Designing a minibinder for a pyridoxamine 5'-phosphate oxidase family protein

The target, from a Gammaproteobacteria bacterium: MDTTIAGAIAERGTLAYLISVGDDGPHTGNVQVELRGPRLYCALGTSASRNVGVQPAVSLLWPPEDPRGYALIVNGTVETGTVPDQAGDAGLVPIRLTKAVWHRPGLPTDPSSPCTSDCVRVEIGASA

The starting binder: SSSDDSDDELMRKLFQKMIAYYLKNGGKIEGLTVEKAKKMSSDQAEAFAIQVAWELIRKHLQN

Here is the predicted structure of the unmutated complex.
């Protein structure tokens, strides 16, 4: 497993599930992502667009490749009011990444401790 | 120092809303209530929210 975000996405591909939450609860849908530094760019569907207007935090999930393998979990915030400066008007929104981990489902040792031996931190973006 | 406390709060709210939704719809997480989840940091809540996320994905694929 690669511990850089670029390497992790290269291993799992550019199709992820985007989780958003709005006034009607959570929504999930597929998105195609493009990594540019500490940001992922993707198009949002109608439900995700409405949800990020309520609050901009999202989580992106890649399923494990086998039942006991690691998922890739990437957290970030959609930068509302910012249009991609290089892609033009393709409808892509930037998601500023705040945390990324390889995560395997298992029994938490302590519910008050979010870190277990099943979490491997992934470095976001280039150094500096 | 004074880094993005707002980012942590936004992620915490995301995860808490996911957990609350799950619990309101008959889900169970041992030792966890909506009130306890409200007091968690984003890092503490994330593991439970990931479980909820996989359930959301499962329902999406079945529909």
């Amino acid at each position: 497993m690669d511990t850089t975000i670029a390497g992790a996405i290269a291993e799992r591909g550019t199709l992820a599930y985007l989780i958003s939450v709005g006034d009607d609860g959570p929504h999930t849908g597929n998105v195609q992502v493009e990594l540019r530094g500490p940001r992922l760019y993707c198009a949002l569907g109608t439900s995700a667009s409405r949800n990020v207007g309520v609050q901009p935090a999202v989580s992106l999930l890649w399923p494990p490749e086998d039942p006991r393998g690691y998922a890739l979990i990437v957290n970030g915030t959609v930068e509302t009011g910012t249009v991609p400066d290089q892609a033009g008007d393709a409808g892509l929104v930037p998601i500023r990444l705040t945390k990324a981990v390889w995560h395997r489902p298992g029994l938490p040792t302590d519910p008050s401790s979010p870190c277990t031996s099943d979490c491997v931190r992934v470095e976001i973006g280039a150094s500096a | 120092s004074s880094s993005d406390d707002s980012d942590d709060e936004l992620m915490r709210k995301l995860f808490q809303k996911m957990i609350a939704y799950y619990l309101k719809n008959g889900g169970k997480i041992e030792g966890l209530t909506v009130e306890k989840a409200k007091k968690m940091s984003s890092d503490q809540a994330e593991a439970f929210a990931i479980q909820v996320a996989w359930e959301l994905i499962r329902k999406h694929l079945q529909n």

All structures and binding changes described here are computed predictions, not laboratory measurements.

What happens when the binder's third helix takes A to G at position 49, W to H at 54 and I to V at 57? The mutant is predicted to strengthen binding and becomes the incumbent. W54 lay against the target's L61, P63, P64 and A71; the smaller, polar H54 keeps L61 and hydrogen-bonds to target H103, plausibly a better fit. V57 retains target Y17 and L61, and position 49 makes no lasting contact either way. No replacement can be credited alone.

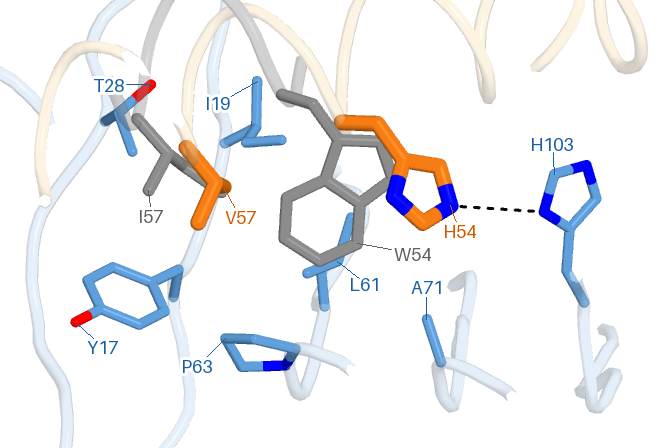
W to H at 54 and I to V at 57, with old side chains gray, new ones orange, and target residues including Y17, L61 and H103 blue. These views use one predicted model apiece and draw its polar contacts as dashes; only those that persist from model to model count as bonds in the text.

How about Y to F at position 21, in the first helix, with E to I at 46, in the third? Computed binding drops sharply, so the incumbent stays. Y21 covered the target's D24–P26 stretch, whereas F21 reaches only P26. I46 leans on target I73 and H103 but cannot keep the glutamate's hydrogen bond to N75 or salt bridge to K99, and the binder shifts.

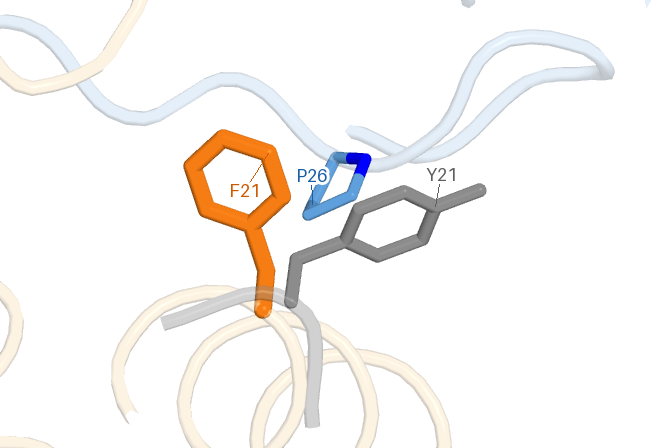
Y to F at 21 beside target P26, with the old binder overlaid on the new pose.

Can the binder take D to E at position 7, Y to V at 21 and A to P at 53? The predicted effect is strongly negative. No reliable complex emerges, so the new contacts are unknown. Valine may be too short for the target's D24–P26 stretch, and proline may distort the third helix where A53 grazed target I19 and L61.

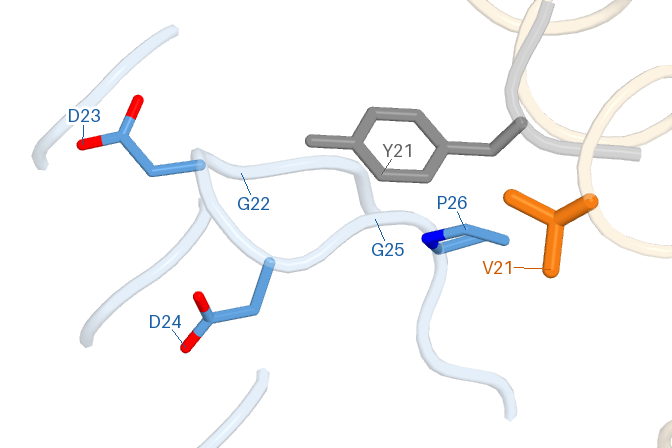
Y to V at 21 beside target G22 through P26.

What follows from K to E at position 17 and E to Q at 46? Computed binding goes far down. Q46 still hydrogen-bonds to target N75 but, being neutral, loses the K99 salt bridge. In the first helix, E17 only brushes target V21, where lysine rested, and may be repelled by the target's D23.

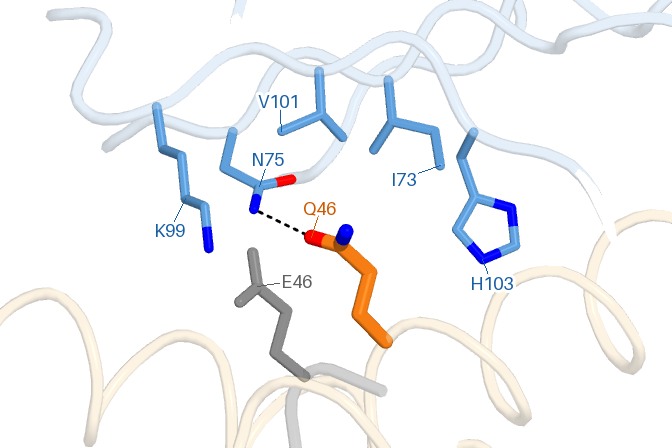
E to Q at 46 near target N75 and K99.

What of M to W at position 11 and F to L at 15, both in the first helix? This pair is predicted to weaken binding greatly, and its placement is uncertain. M11 met target N75, and F15 met S59 and N75. Tryptophan may crowd this strand surface, while leucine may cover it less well.

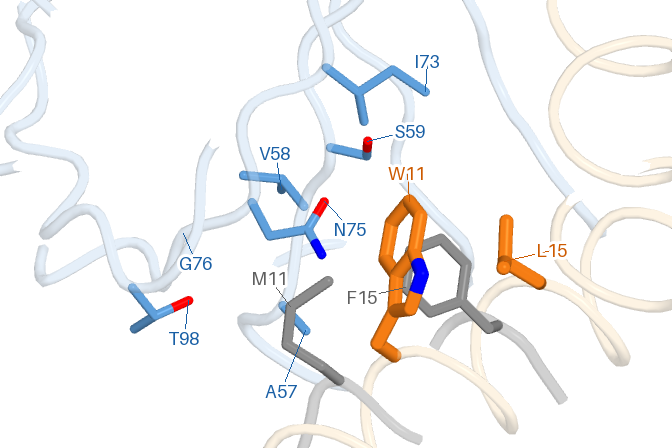
M to W at 11 and F to L at 15 near target S59 and N75.

And A to P at position 47, with M to P at 11? The predicted effect is large and negative. P11 gives up target N75 and merely skims A57; P47 grazes target T116 and S117, where alanine had no regular partner. Proline lacks a backbone hydrogen-bond donor, so both helices may suffer.

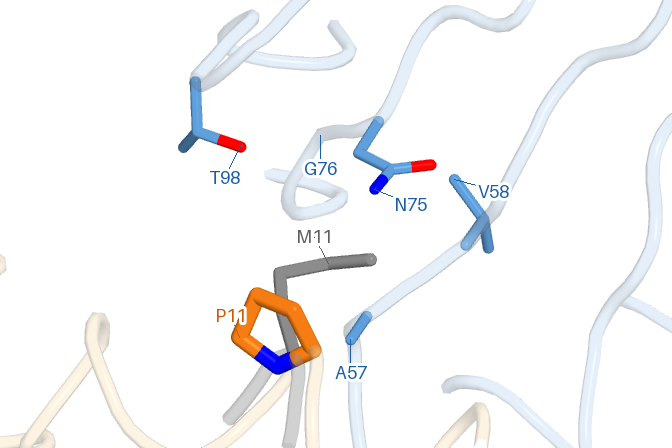
M to P at 11 near target A57 and N75.

How does M to Y at position 11 fare with L to R at 56? Computed binding falls steeply, with no dependable arrangement to inspect. A rigid ring replaces the flexible methionine beside target N75, and a positive charge replaces the third-helix leucine on target P26. Either could be responsible.

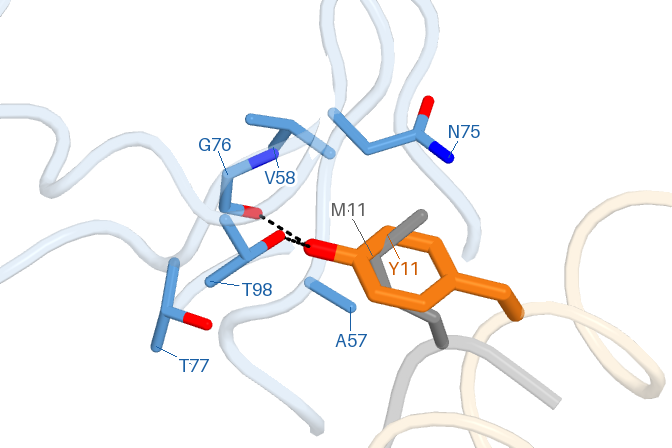
M to Y at 11 near target A57, N75 and T77.

Suppose the replacements are L to V at position 14, F to D at 15 and E to D at 46? They are predicted to weaken binding substantially. V14 keeps target V21 and A57 and adds Q55, but loses S20 and V58. D15 leaves target S59 and N75. D46 preserves the K99 salt bridge, so the lost first-helix packing is the likelier cause.

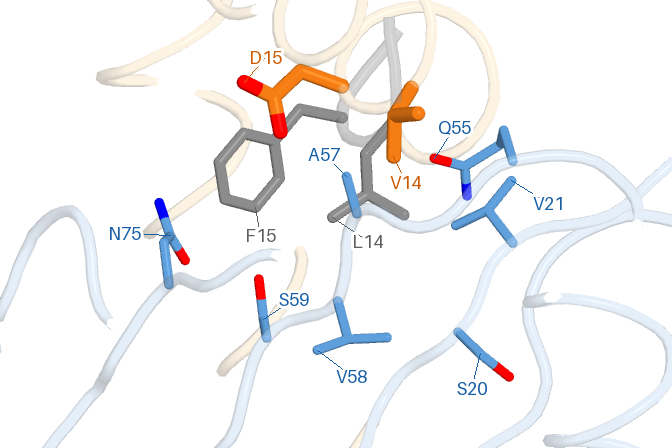
L to V at 14 and F to D at 15 near target V21, A57, S59 and N75.

What about L to I at position 14, Y to W at 21 and L to V at 56? The predicted effect is heavily negative, and the mutant cannot be placed with confidence. The old residues met target S20, V21, A57 and V58, the D24–P26 stretch, and P26, respectively. Isoleucine and valine branch near the backbone, which suits helices less well, and tryptophan may be too bulky.

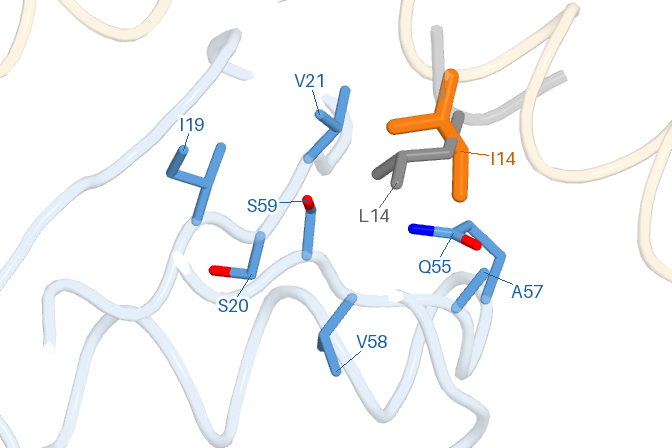
L to I at 14 near target S20, V21, A57 and V58.

What comes of M to F at position 11 and L to A at 61? Computed binding goes down, and the incumbent stands. F11 spreads from target N75 to A57, G76 and T77, but the binder's D7, L14 and F15 lose contacts, suggesting that the ring displaces its neighbors. Near the binder's end, A61 scarcely reaches target Y17, which leucine lay against.

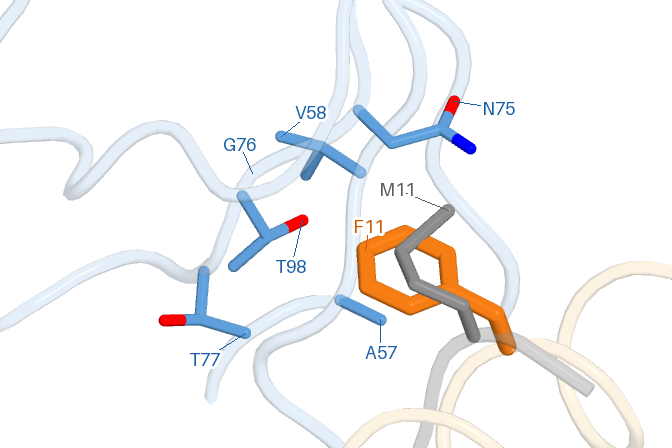
M to F at 11 near target A57, N75, G76 and T77.

What if the binder takes L to M at both positions 14 and 61? Computed binding goes up, making this mutant the incumbent. M14 exchanges target S20 for Q55 while keeping V21, A57 and V58, and M61 extends from target Y17 to P63. The binder's K17 also gains a salt bridge to target D23. Flexible, unbranched side chains may follow these surfaces better, though their separate effects are unknown.

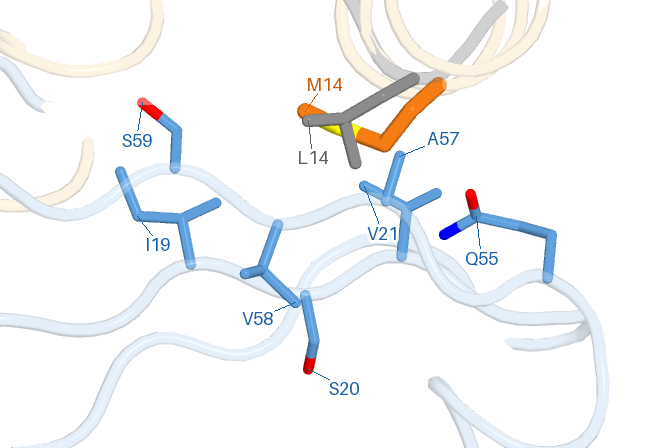
L to M at 14 near target V21, Q55, A57 and V58.

How do I to F at position 50 and H to A at 60, both in the third helix, compare? They are predicted to strengthen binding, and both carry forward into a new incumbent. F50 adds target V101 to I73 and H103, plausibly covering this largely hydrophobic patch more fully. A60 stays against target Y17 and T28 but gives up histidine's hydrogen bond to the T28 backbone.

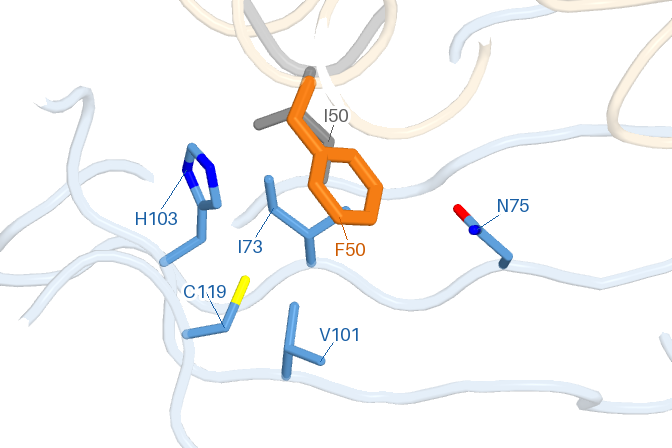
I to F at 50 near target I73, V101 and H103.

What results from M to S at position 18, E to R at 46 and M to I at 61? Computed binding plunges, and no trustworthy complex forms. Serine is probably too small to replace M18 on target V21 and P26, while arginine puts a like charge by target K99. Whether I61 still reaches target Y17 and P63 is unknown.

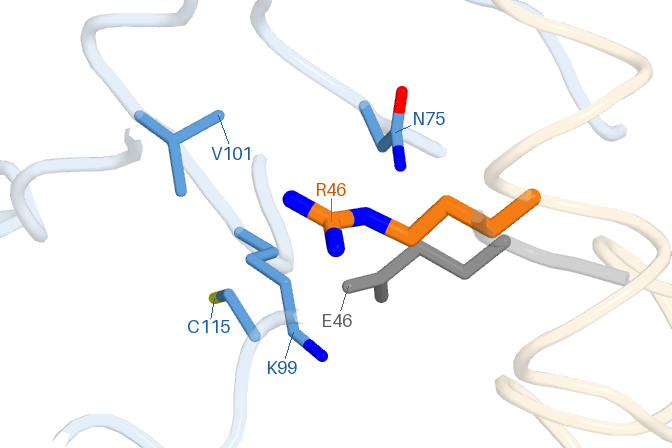
E to R at 46 near target N75 and K99.

What do S to E at position 6 and D to E at 7 do? Predicted binding is about the same, so the incumbent remains. Position 6, in a loop, has no lasting partner before or after. In the first helix, E7 loses target T98 but keeps the R96 salt bridge, which either acid can apparently make.

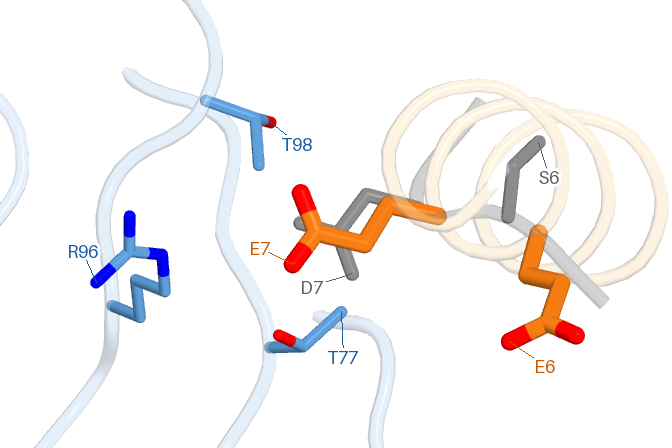
S to E at 6 and D to E at 7 near target R96 and T98.

And L to Y at position 10, with L to E at 56? The predicted effect is neutral, and neither is kept. Y10 settles on target P56, which the first-helix leucine only brushed. E56 still touches target P26, so that contact does not seem to require a hydrophobic residue.

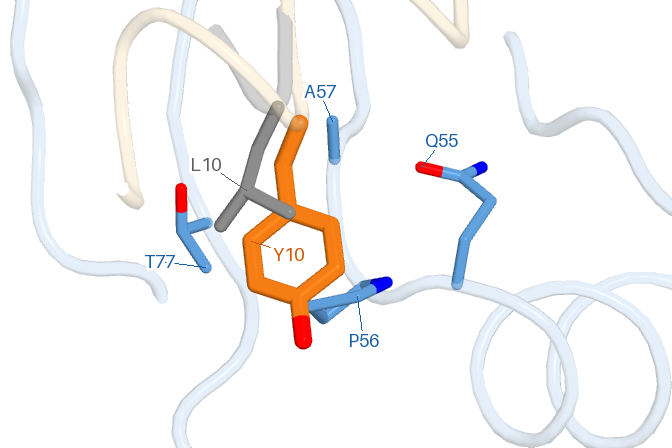
L to Y at 10 near target Q55, P56, A57 and T77.

What about D to Y at position 7, E to D at 46 and A to L at 53? Computed binding hardly moves, leaving the incumbent in place. Y7 trades the salt bridge for packing against target T77, R96 and T98, while D46 keeps its bridge to K99. L53 reaches target I19, S59 and I73, but the binder's M18 loses P26. Gains and losses may cancel.

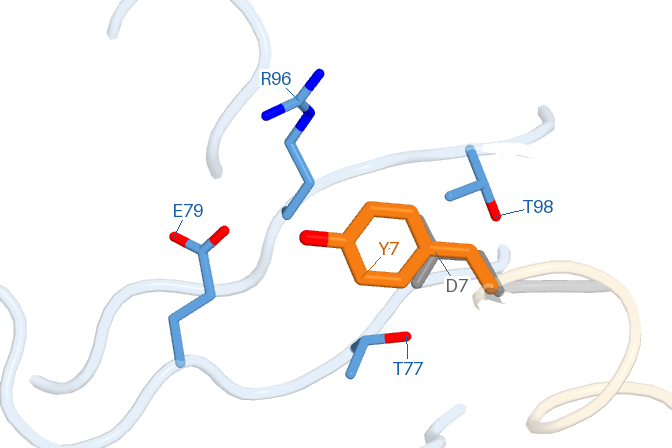
D to Y at 7 near target T77, R96 and T98.

How does E to D at position 46 fare with M to K at 61? Predicted binding is essentially unchanged, and the mutant is not adopted. D46 again pairs with target K99, and lysine's long carbon chain lies against target Y17 and P63, as methionine did. The binder's K17 loses its bridge to target D23 without an evident net cost.

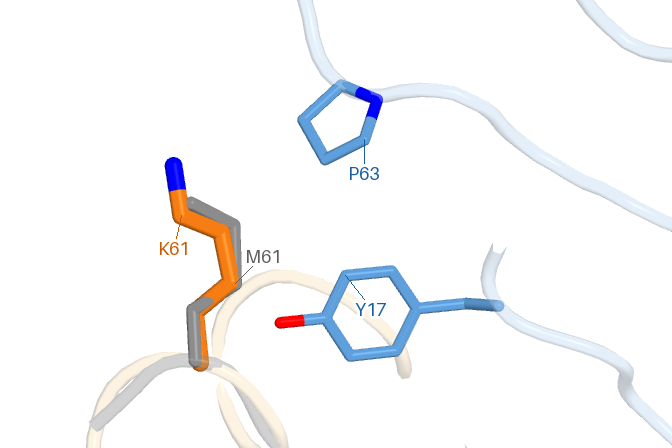
M to K at 61 beside target Y17 and P63.

The best design overall is this incumbent: SSSDDSDDELMRKMFQKMIAYYLKNGGKIEGLTVEKAKKMSSDQAEAFGFQVAHELVRKAMQN

It carries M14, G49, F50, H54, V57, A60 and M61. Its modelled interface is confident, and its predicted binding is far stronger than the starting binder's.

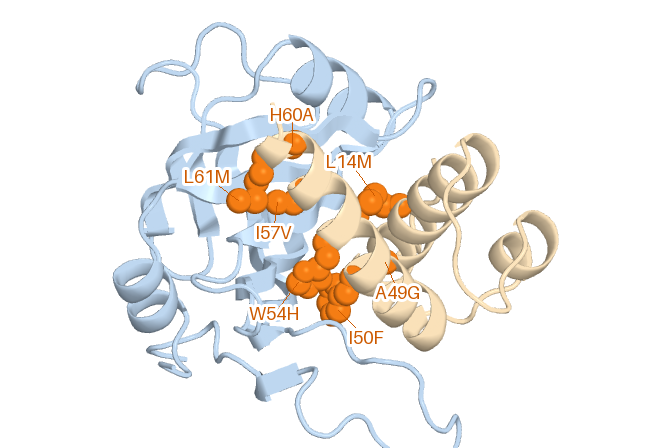
The final complex, with the target pale blue, the binder pale orange and side chains that differ from the start as orange spheres.

What does this target want? Replacements came in groups, so the lessons are inferences. In the binder's first helix, the predictions favor flexible methionines at 11 and 14 against the target strands around A57, F15 over S59 and N75, and M18 and Y21 by P26. In the third helix, they favor an acid at 46 facing target K99, an aromatic ring at 50 over I73 and V101, histidine at 54 bonding to H103, compact residues at 57 and 60 by Y17, and a long, unbranched chain at 61 reaching P63. Binder positions 6, 7, 10 and 56 tolerate some variation. The predictions argue against helix prolines, aromatic rings at 11, valine or isoleucine at 14, replacing F15 or Y21, and removing the negative charge at 46.